# A helical minibinder against Streptomyces PemK

The starting design was a minibinder of 84 residues that lay with its second and fourth helices against the target, the growth inhibitor PemK from Streptomyces.

Target sequence: MAVRRWDASRGGPRLAGAAHRPAPGEIWLAMVPLREDPARQLRHYCVVLAVHPGHAEVAQITTKDKDGRADHIRIPNDGWDKASGRAHWVEFGRTPRLVDYGMFLRSRPQGRCPAPVWRQLSRQVG

Starting binder: MPYRPLTREERRILRAAFRYIIRRYRRRHGGRPLSRYEQLYAVYYMYRAALRNPRIRARLRRNPEDAIVIYEALKRLLRRYLAQ

Computed backbone of the complex, before any changes:
């Protein structure tokens, strides 16, 4: 089949009764596509920037040091990444990554983007 | 009915956005089939191109859920193109 079927009914995180869907400003754990090869995905926390039928726009979070980089901003860990004491950075001003709802790895968000960071990120969302 | 049908003008705008993005993909990919993720990004970029038109923006400002109607129309255009 030349065209991959898109089915919104099977997208998104699953809870009993479909109680929670990704929303702008939430932090989720997801399989996030690589920019150079989107058929490959890696496990990352990400901030949901916008939601669309079948997928979200996200900004990837990394623990790789991005201090001084114009395309990242520091993001506090308010408890959403319990396994790490490391510093975190979120992508900023870059083309957002598209994540199918089926690629979110939890049934609920892991947290919310801190307000100062969200104010910067949300200016990118139209 | 929760969604208003697309007007003739709106359909024309979406077709123009479709043609614009498909031409760019053809140049870059040399006519090879689009992968699943390339199709997802193509539809997203067609949607972003359509948002440059104030009539599309005005429709979504009135009812943001109309994004579903626009996405389905763009996906239909892409499916027909790929079936050729």
């Amino acid at each position: 089949m030349a065209v991959r079927r898109w089915d919104a009914s099977r997208g998104g995180p699953r809870l009993a009764g479909a109680a929670h869907r990704p929303a702008p400003g939430e932090i989720w754990l997801a399989m996030v596509p690589l920019r150079e090869d989107p058929a490959r995905q890696l496990r990352h926390y990400c901030v949901v920037l916008a939601v669309h039928p079948g997928h979200a726009e996200v900004a990837q979070i990394t623990t790789k040091d991005k201090d001084g980089r114009a395309d990242h901003i520091r993001i506090p860990n308010d408890g959403w990444d319990k396994a790490s004491g490391r510093a975190h950075w979120v992508e900023f001003g870059r083309t957002p990554r598209l994540v199918d709802y089926g690629m979110f790895l939890r049934s609920r968000p892991q947290g919310r983007c801190p307000a100062p960071v969200w104010r910067q990120l949300s200016r990118q969302v139209g | 009915m929760p969604y208003r049908p697309l007007t003739r003008e709106e359909r024309r705008i979406l077709r123009a956005a479709f043609r614009y993005i498909i031409r760019r993909y053809r140049r870059r990919h040399g006519g090879r089939p689009l992968s699943r993720y390339e199709q997802l990004y193509a539809v997203y970029y067609m949607y972003r191109a359509a948002l440059r038109n104030p009539r599309i923006r005005a429709r979504l400002r009135r009812n943001p859920e109309d994004a579903i109607v626009i996405y389905e129309a763009l996906k239909r255009l892409l499916r027909r193109y790929l079936a050729q």

Helix 2 supplied most of the contacts. Its Leu40, Tyr41 and Tyr44 gathered around target Leu98, Arg36 formed a salt bridge with target Asp100, and Tyr37 and Tyr47 rested on target Pro38 and His52, respectively. From helix 4, Ile68 and Tyr71 met target Pro53.

All structures and binding outcomes here were predicted from modelled complexes, not measured. Each round tested a mutation on the best design so far, called the template.

## Helices 2 and 4 and their margins

Round 1 introduced p.Arg48Lys, and its predicted effect on binding was detrimental. Arg48, in helix 2, had no stable contact with PemK, yet the variant could not be placed with confidence. The contacts offered no explanation.

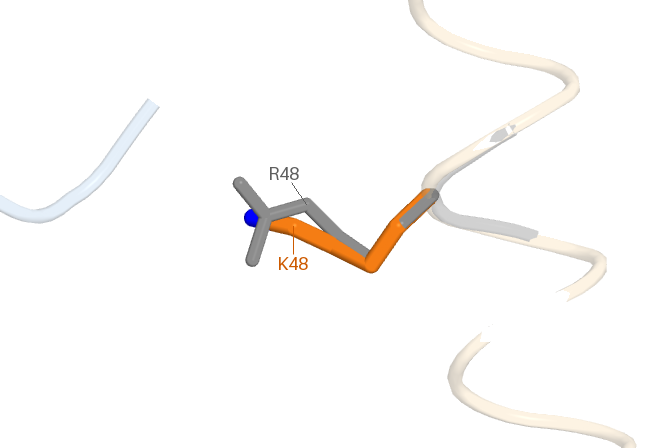
The p.Arg48Lys variant laid onto the earlier pose, with the old side chain gray and the new orange; target residues, blue when shown, are too distant here. These views use one predicted model apiece and draw its polar contacts as dashes; the discussion ignores those that don't recur across predictions.

By the model's reckoning, the p.Leu82Trp variant of round 2 was a weaker binder than the template. Leu82, near the end of helix 4, had no lasting target contact. With the bulkier tryptophan the binding mode became uncertain, for no evident reason at the interface.

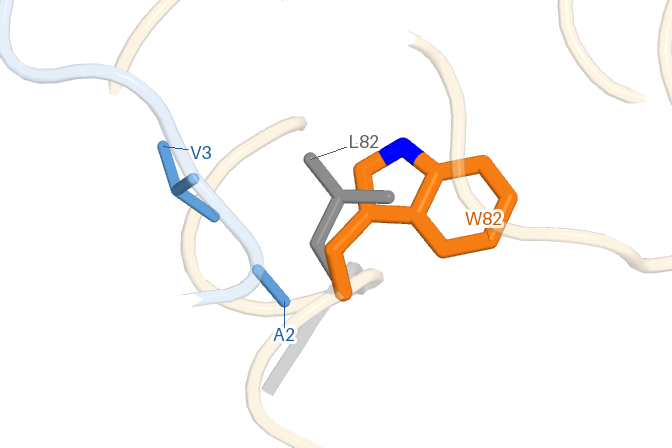
The p.Leu82Trp variant laid onto the earlier pose, with target Ala2 and Val3.

Following p.Glu72Asn in round 3, the complex showed impaired predicted binding. This removed a negative charge from helix 4 and left no reliable pose. Glu72 had not steadily engaged the target, so the cause was unclear.

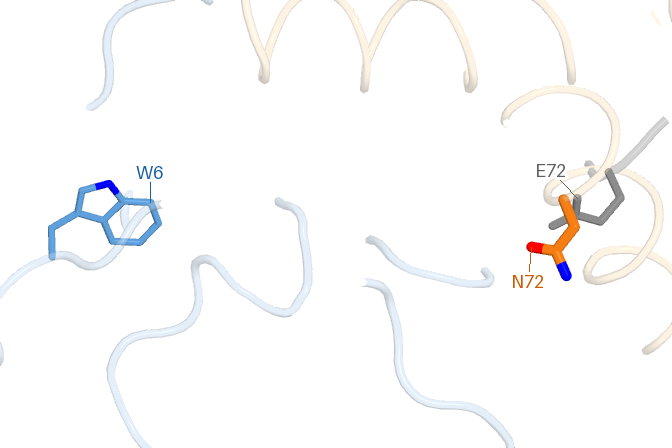
The p.Glu72Asn site with target Trp6.

In round 4, the sequence containing p.Tyr47Asp was predicted to bind much more loosely. Binder Tyr47 had leaned against target His52, and the variant found no dependable pose. A short, charged aspartate was probably a poor substitute for that broad ring.

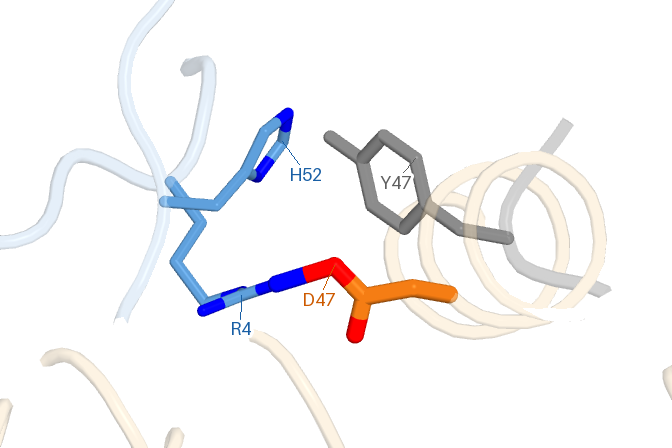
The p.Tyr47Asp site with target Arg4 and His52.

## The Pro38 loop and the central strands

Under p.Tyr37Asn, in round 5, the modelled interaction with the target was strongly favoured. Tyr37, early in helix 2, had simply rested on target Pro38. The asparagine hydrogen-bonded to the Pro38 backbone and to Gln41 of the target, and lay against its Pro33. A compact amide apparently suited these polar groups better than a large ring.

The binder also shifted, bringing its Ser35 onto target Ala39 and its Leu40 onto target Asp100, although binder Glu38 now sat near the like charge of target Asp37. This variant became the template.

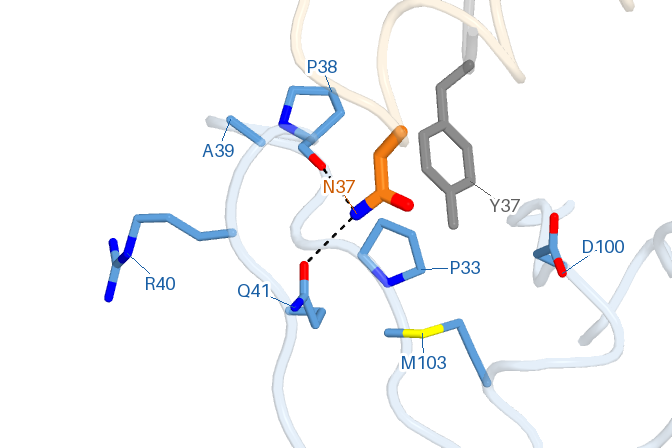
The p.Tyr37Asn site with target Pro33, Pro38, Ala39, Arg40, Gln41, Asp100 and Met103.

With p.Tyr44Leu applied in round 6, predicted binding was sharply reduced. Binder Tyr44 had hydrogen-bonded to target Glu57 and lain against both it and Leu98; the leucine variant had no convincing pose. This partly polar patch seemed to need more than an aliphatic side chain.

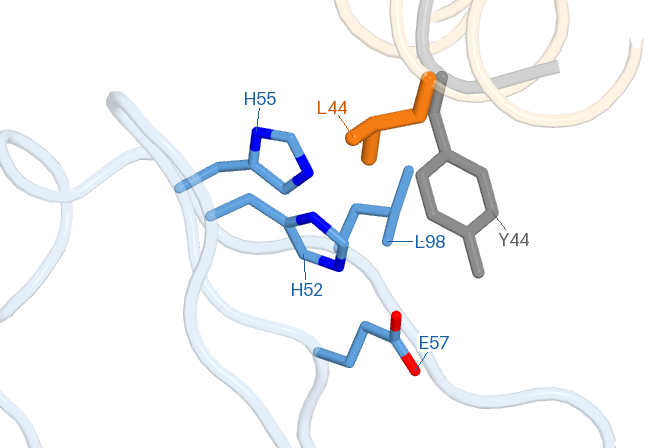
The p.Tyr44Leu variant laid onto the earlier pose, with target His52, His55, Glu57 and Leu98.

In round 7, the computed effect of p.Tyr71Phe was detrimental. Phenylalanine preserved the packing of binder Tyr71 against target His52, Pro53 and His55, but lost the hydrogen bond to His52. Only a hydroxyl had been removed, which suggested that this bond was useful.

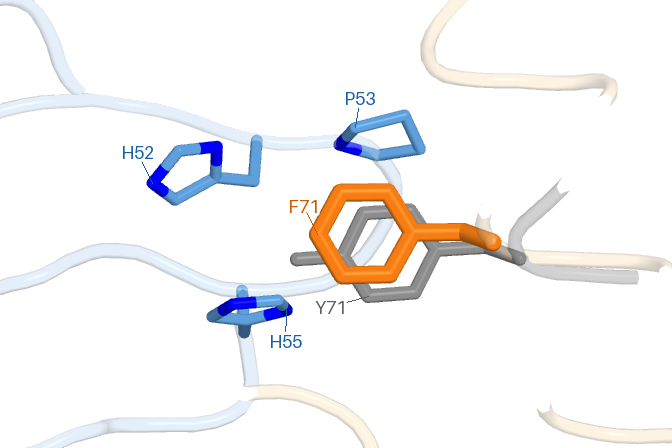
The p.Tyr71Phe site with target His52, Pro53 and His55.

The model judged the p.Ser35Leu variant of round 8 a far weaker binder than the template. In the loop before helix 2, leucine touched target Ala39 as serine had. Elsewhere, binder Tyr41 gained contact with target Pro38, binder Glu65 left target Trp6, and binder Tyr71 switched its hydrogen bond from target His52 to His55. The larger side chain may have unsettled the fit, or the helix may have missed serine as a cap.

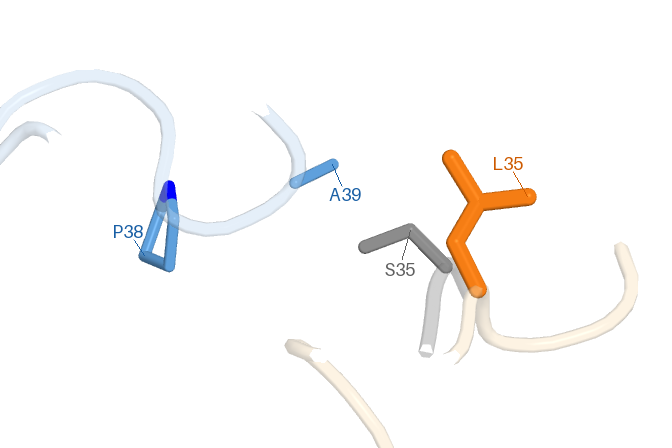
The p.Ser35Leu site with target Pro38 and Ala39.

## Around Pro53 and Leu98

After p.Ile68Asp in round 9, the modelled complex showed severely impaired binding. Aspartate still reached target Pro53 from helix 4, as isoleucine had, but the binder moved. Its Tyr41 picked up target Pro38, while its Ala67 left target Pro53 and its Tyr44 and Tyr71 lost their hydrogen bonds to target Glu57 and His52. Holding a carboxylate against a nonpolar proline ring was probably costly.

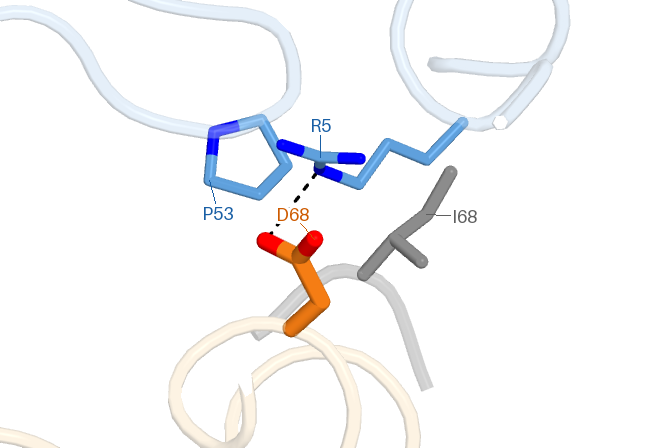
The p.Ile68Asp site with target Arg5 and Pro53.

The sequence carrying p.Leu40Gln, in round 10, was expected to bind far more loosely. Binder Leu40 had nestled among target His55, Leu98 and Asp100, and with glutamine no trustworthy pose emerged. Burying an amide in place of hydrocarbon was the likely problem.

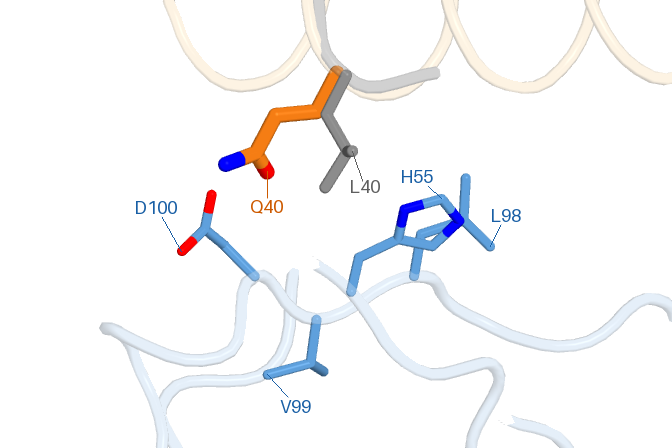
The p.Leu40Gln variant laid onto the earlier pose, with target His55, Leu98, Val99 and Asp100.

Under p.Tyr71Glu, in round 11, the predicted interaction was strongly disfavoured. Glutamate kept the contact and hydrogen bond with target His52 but gave up Pro53 and His55. The pose changed: binder Tyr44 left target Glu57 and met Thr95, binder Glu65 left target Trp6, and binder Tyr41 reached target Pro38. Together with the phenylalanine result, this implied that the position needed both ring and hydrogen bond.

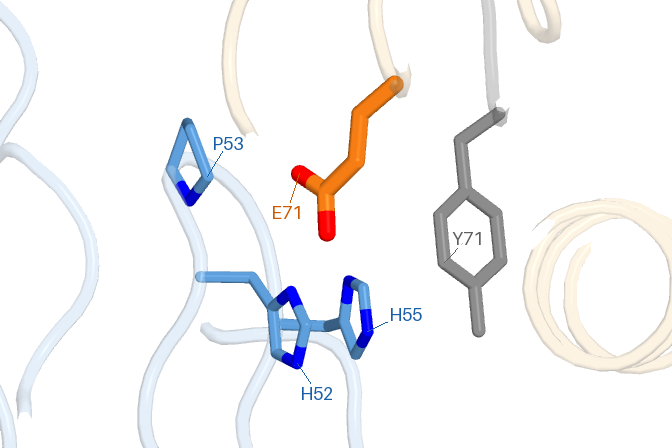
The p.Tyr71Glu site with target His52, Pro53 and His55.

With p.Tyr44His applied in round 12, binding was predicted to be enhanced. Histidine kept the tyrosine's packing on target Glu57 and Leu98, added His52, and hydrogen-bonded to target His55 instead of Glu57. The smaller ring seemed to fit better while retaining the polarity that leucine had lacked. This variant, still carrying Asn37, became the template.

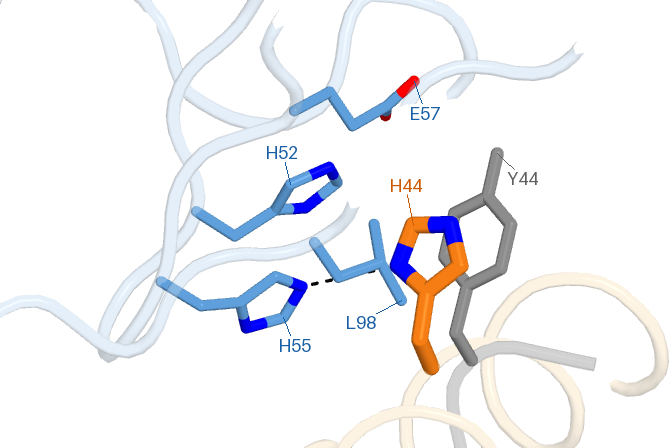
The p.Tyr44His site with target His52, His55, Glu57 and Leu98.

## The histidine patch and its surroundings

Round 13 retried p.Arg48Lys on the new template, where its predicted effect was neutral. Neither side chain held a steady target contact, so the earlier penalty apparently depended on the surrounding design. The template kept Arg48.

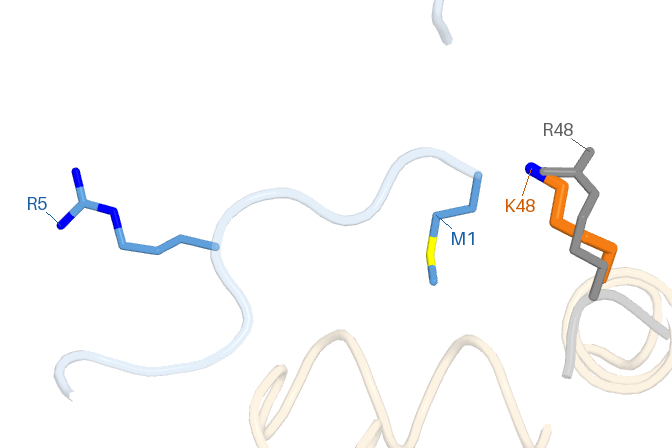
The p.Arg48Lys site with target Met1 and Arg5.

By the model's reckoning, p.Glu72Asn, repeated in round 14, again gave a weaker binder than the template. The pose shifted, although neither glutamate nor asparagine engaged PemK consistently. Direct contacts did not explain this; asparagine's poorer helix propensity may have contributed.

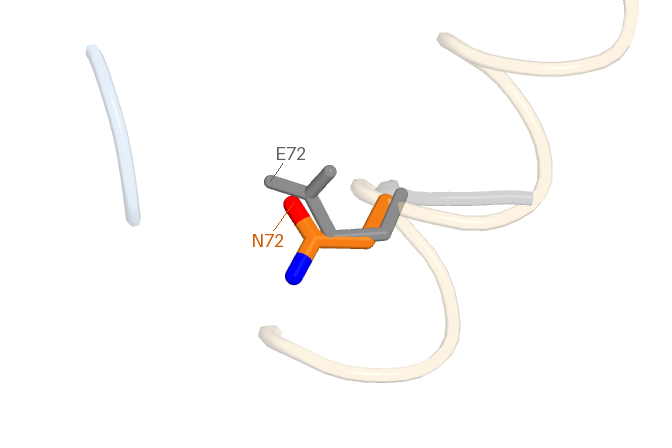
The p.Glu72Asn site, with no target residue close enough to draw.

Following p.Tyr71Asn in round 15, the complex showed impaired computed binding. The short amide only grazed target Pro53, losing the tyrosine's contacts with both target histidines and its hydrogen bond. Binder His44 gained packing on target His55, which evidently did not compensate.

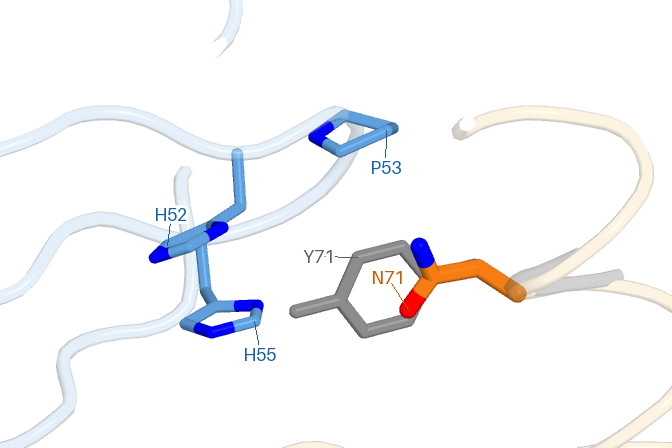
The p.Tyr71Asn site with target His52, Pro53 and His55.

In round 16, the sequence containing p.Pro64Trp was predicted to bind much more loosely. Pro64, in helix 4, had no persistent target contact, whereas tryptophan reached target Trp6, Gly12, Pro13, His52 and Pro53. The binder shifted, however. Its Tyr41 left target Arg97, its His44 packing and Tyr71 hydrogen bond both moved from target His52 to His55, and Tyr71 met target Gly54. The new contacts seemed to come at the expense of a better overall fit.

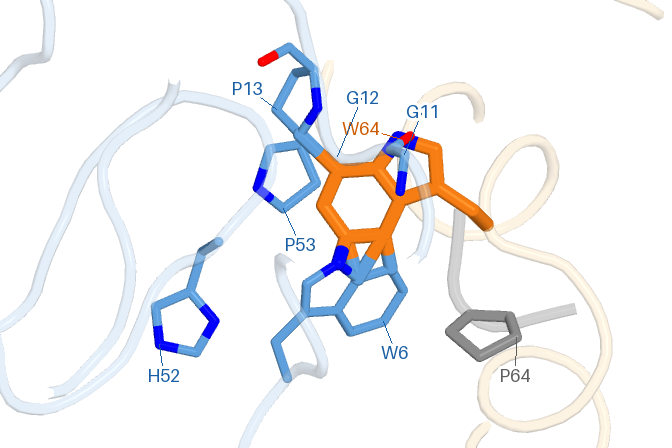
The p.Pro64Trp site, with the old binder laid onto the new pose, and target Trp6, Gly11, Gly12, Pro13, His52 and Pro53.

Under p.Leu40Val, in round 17, the modelled interaction was essentially unaffected. Valine kept target His55 and Asp100 but fell short of Leu98 and Val99, which leucine had reached in this template. Binder His44 gained packing on target His55, and binder Asn37 lost its packing on target Pro38. Set beside glutamine, this suggested that nonpolar character mattered more than length. The template kept Leu40.

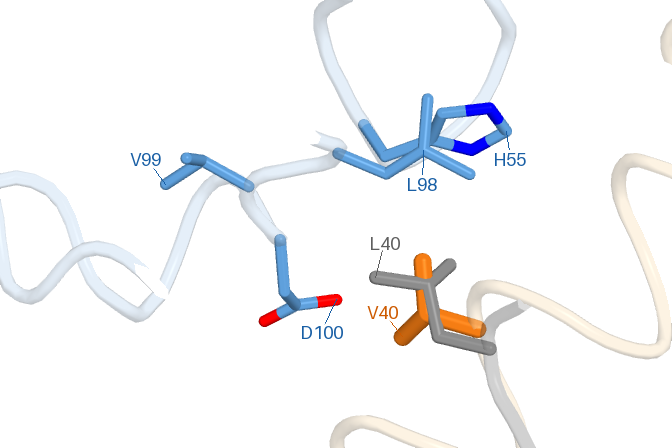
The p.Leu40Val site with target His55, Leu98, Val99 and Asp100.

With p.His44Arg applied in round 18, predicted binding was greatly reduced. Binder His44 had fitted among target His52, His55, Glu57 and Leu98, and the arginine variant could not be confidently placed. Despite the nearby glutamate, a long cation seemed a poor match for a site that had accepted polar rings.

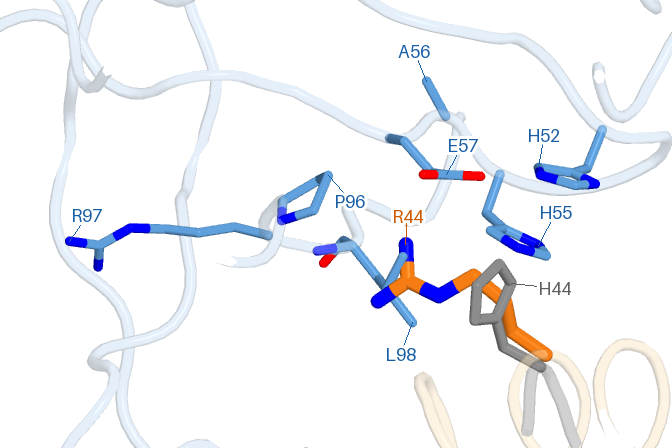
The p.His44Arg variant laid onto the earlier pose, with target His52, His55, Ala56, Glu57, Pro96, Arg97 and Leu98.

## What PemK wanted from a binder

The best design was the template from round 12, carrying p.Tyr37Asn/p.Tyr44His. Its predicted binding was far better than that of the start, and its interface was modelled with confidence.

Final binder: MPYRPLTREERRILRAAFRYIIRRYRRRHGGRPLSRNEQLYAVHYMYRAALRNPRIRARLRRNPEDAIVIYEALKRLLRRYLAQ

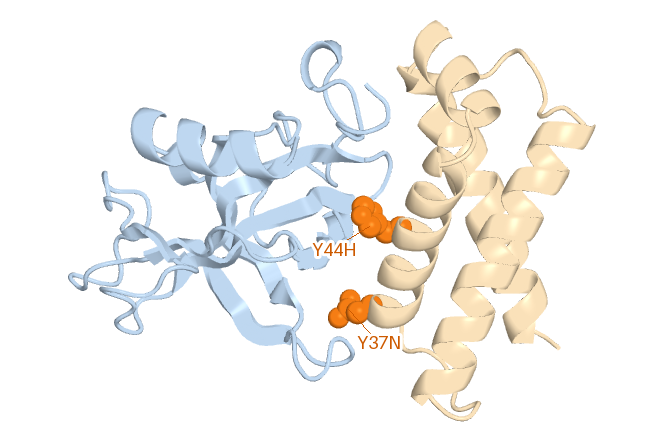
The whole final complex, with the target pale blue, the binder pale orange and the side chains from p.Tyr37Asn/p.Tyr44His as orange spheres.

Along helix 2, the predictions favoured a small amide at position 37, bonding to the target's Pro38 backbone and Gln41. Position 40 suited leucine or valine against target His55, and position 44 a polar ring, with histidine ahead of tyrosine. On helix 4, they favoured nonpolar Ile68 against target Trp6 and Pro53, and Tyr71, with both ring and hydroxyl, at target His52.

Several binder residues supported the final interface but were never varied. Arg36 and Glu65 formed salt bridges with target Asp100 and Arg10, Tyr41 hydrogen-bonded to the target's Leu98 backbone, and Ala67 lay against target Pro53.

The predictions argued against acidic side chains at binder positions 47, 68 and 71, glutamine at 40, leucine or arginine at 44, and added bulk at 35, 64 or 82. They also favoured keeping Glu72, even though it made no steady contact with the target.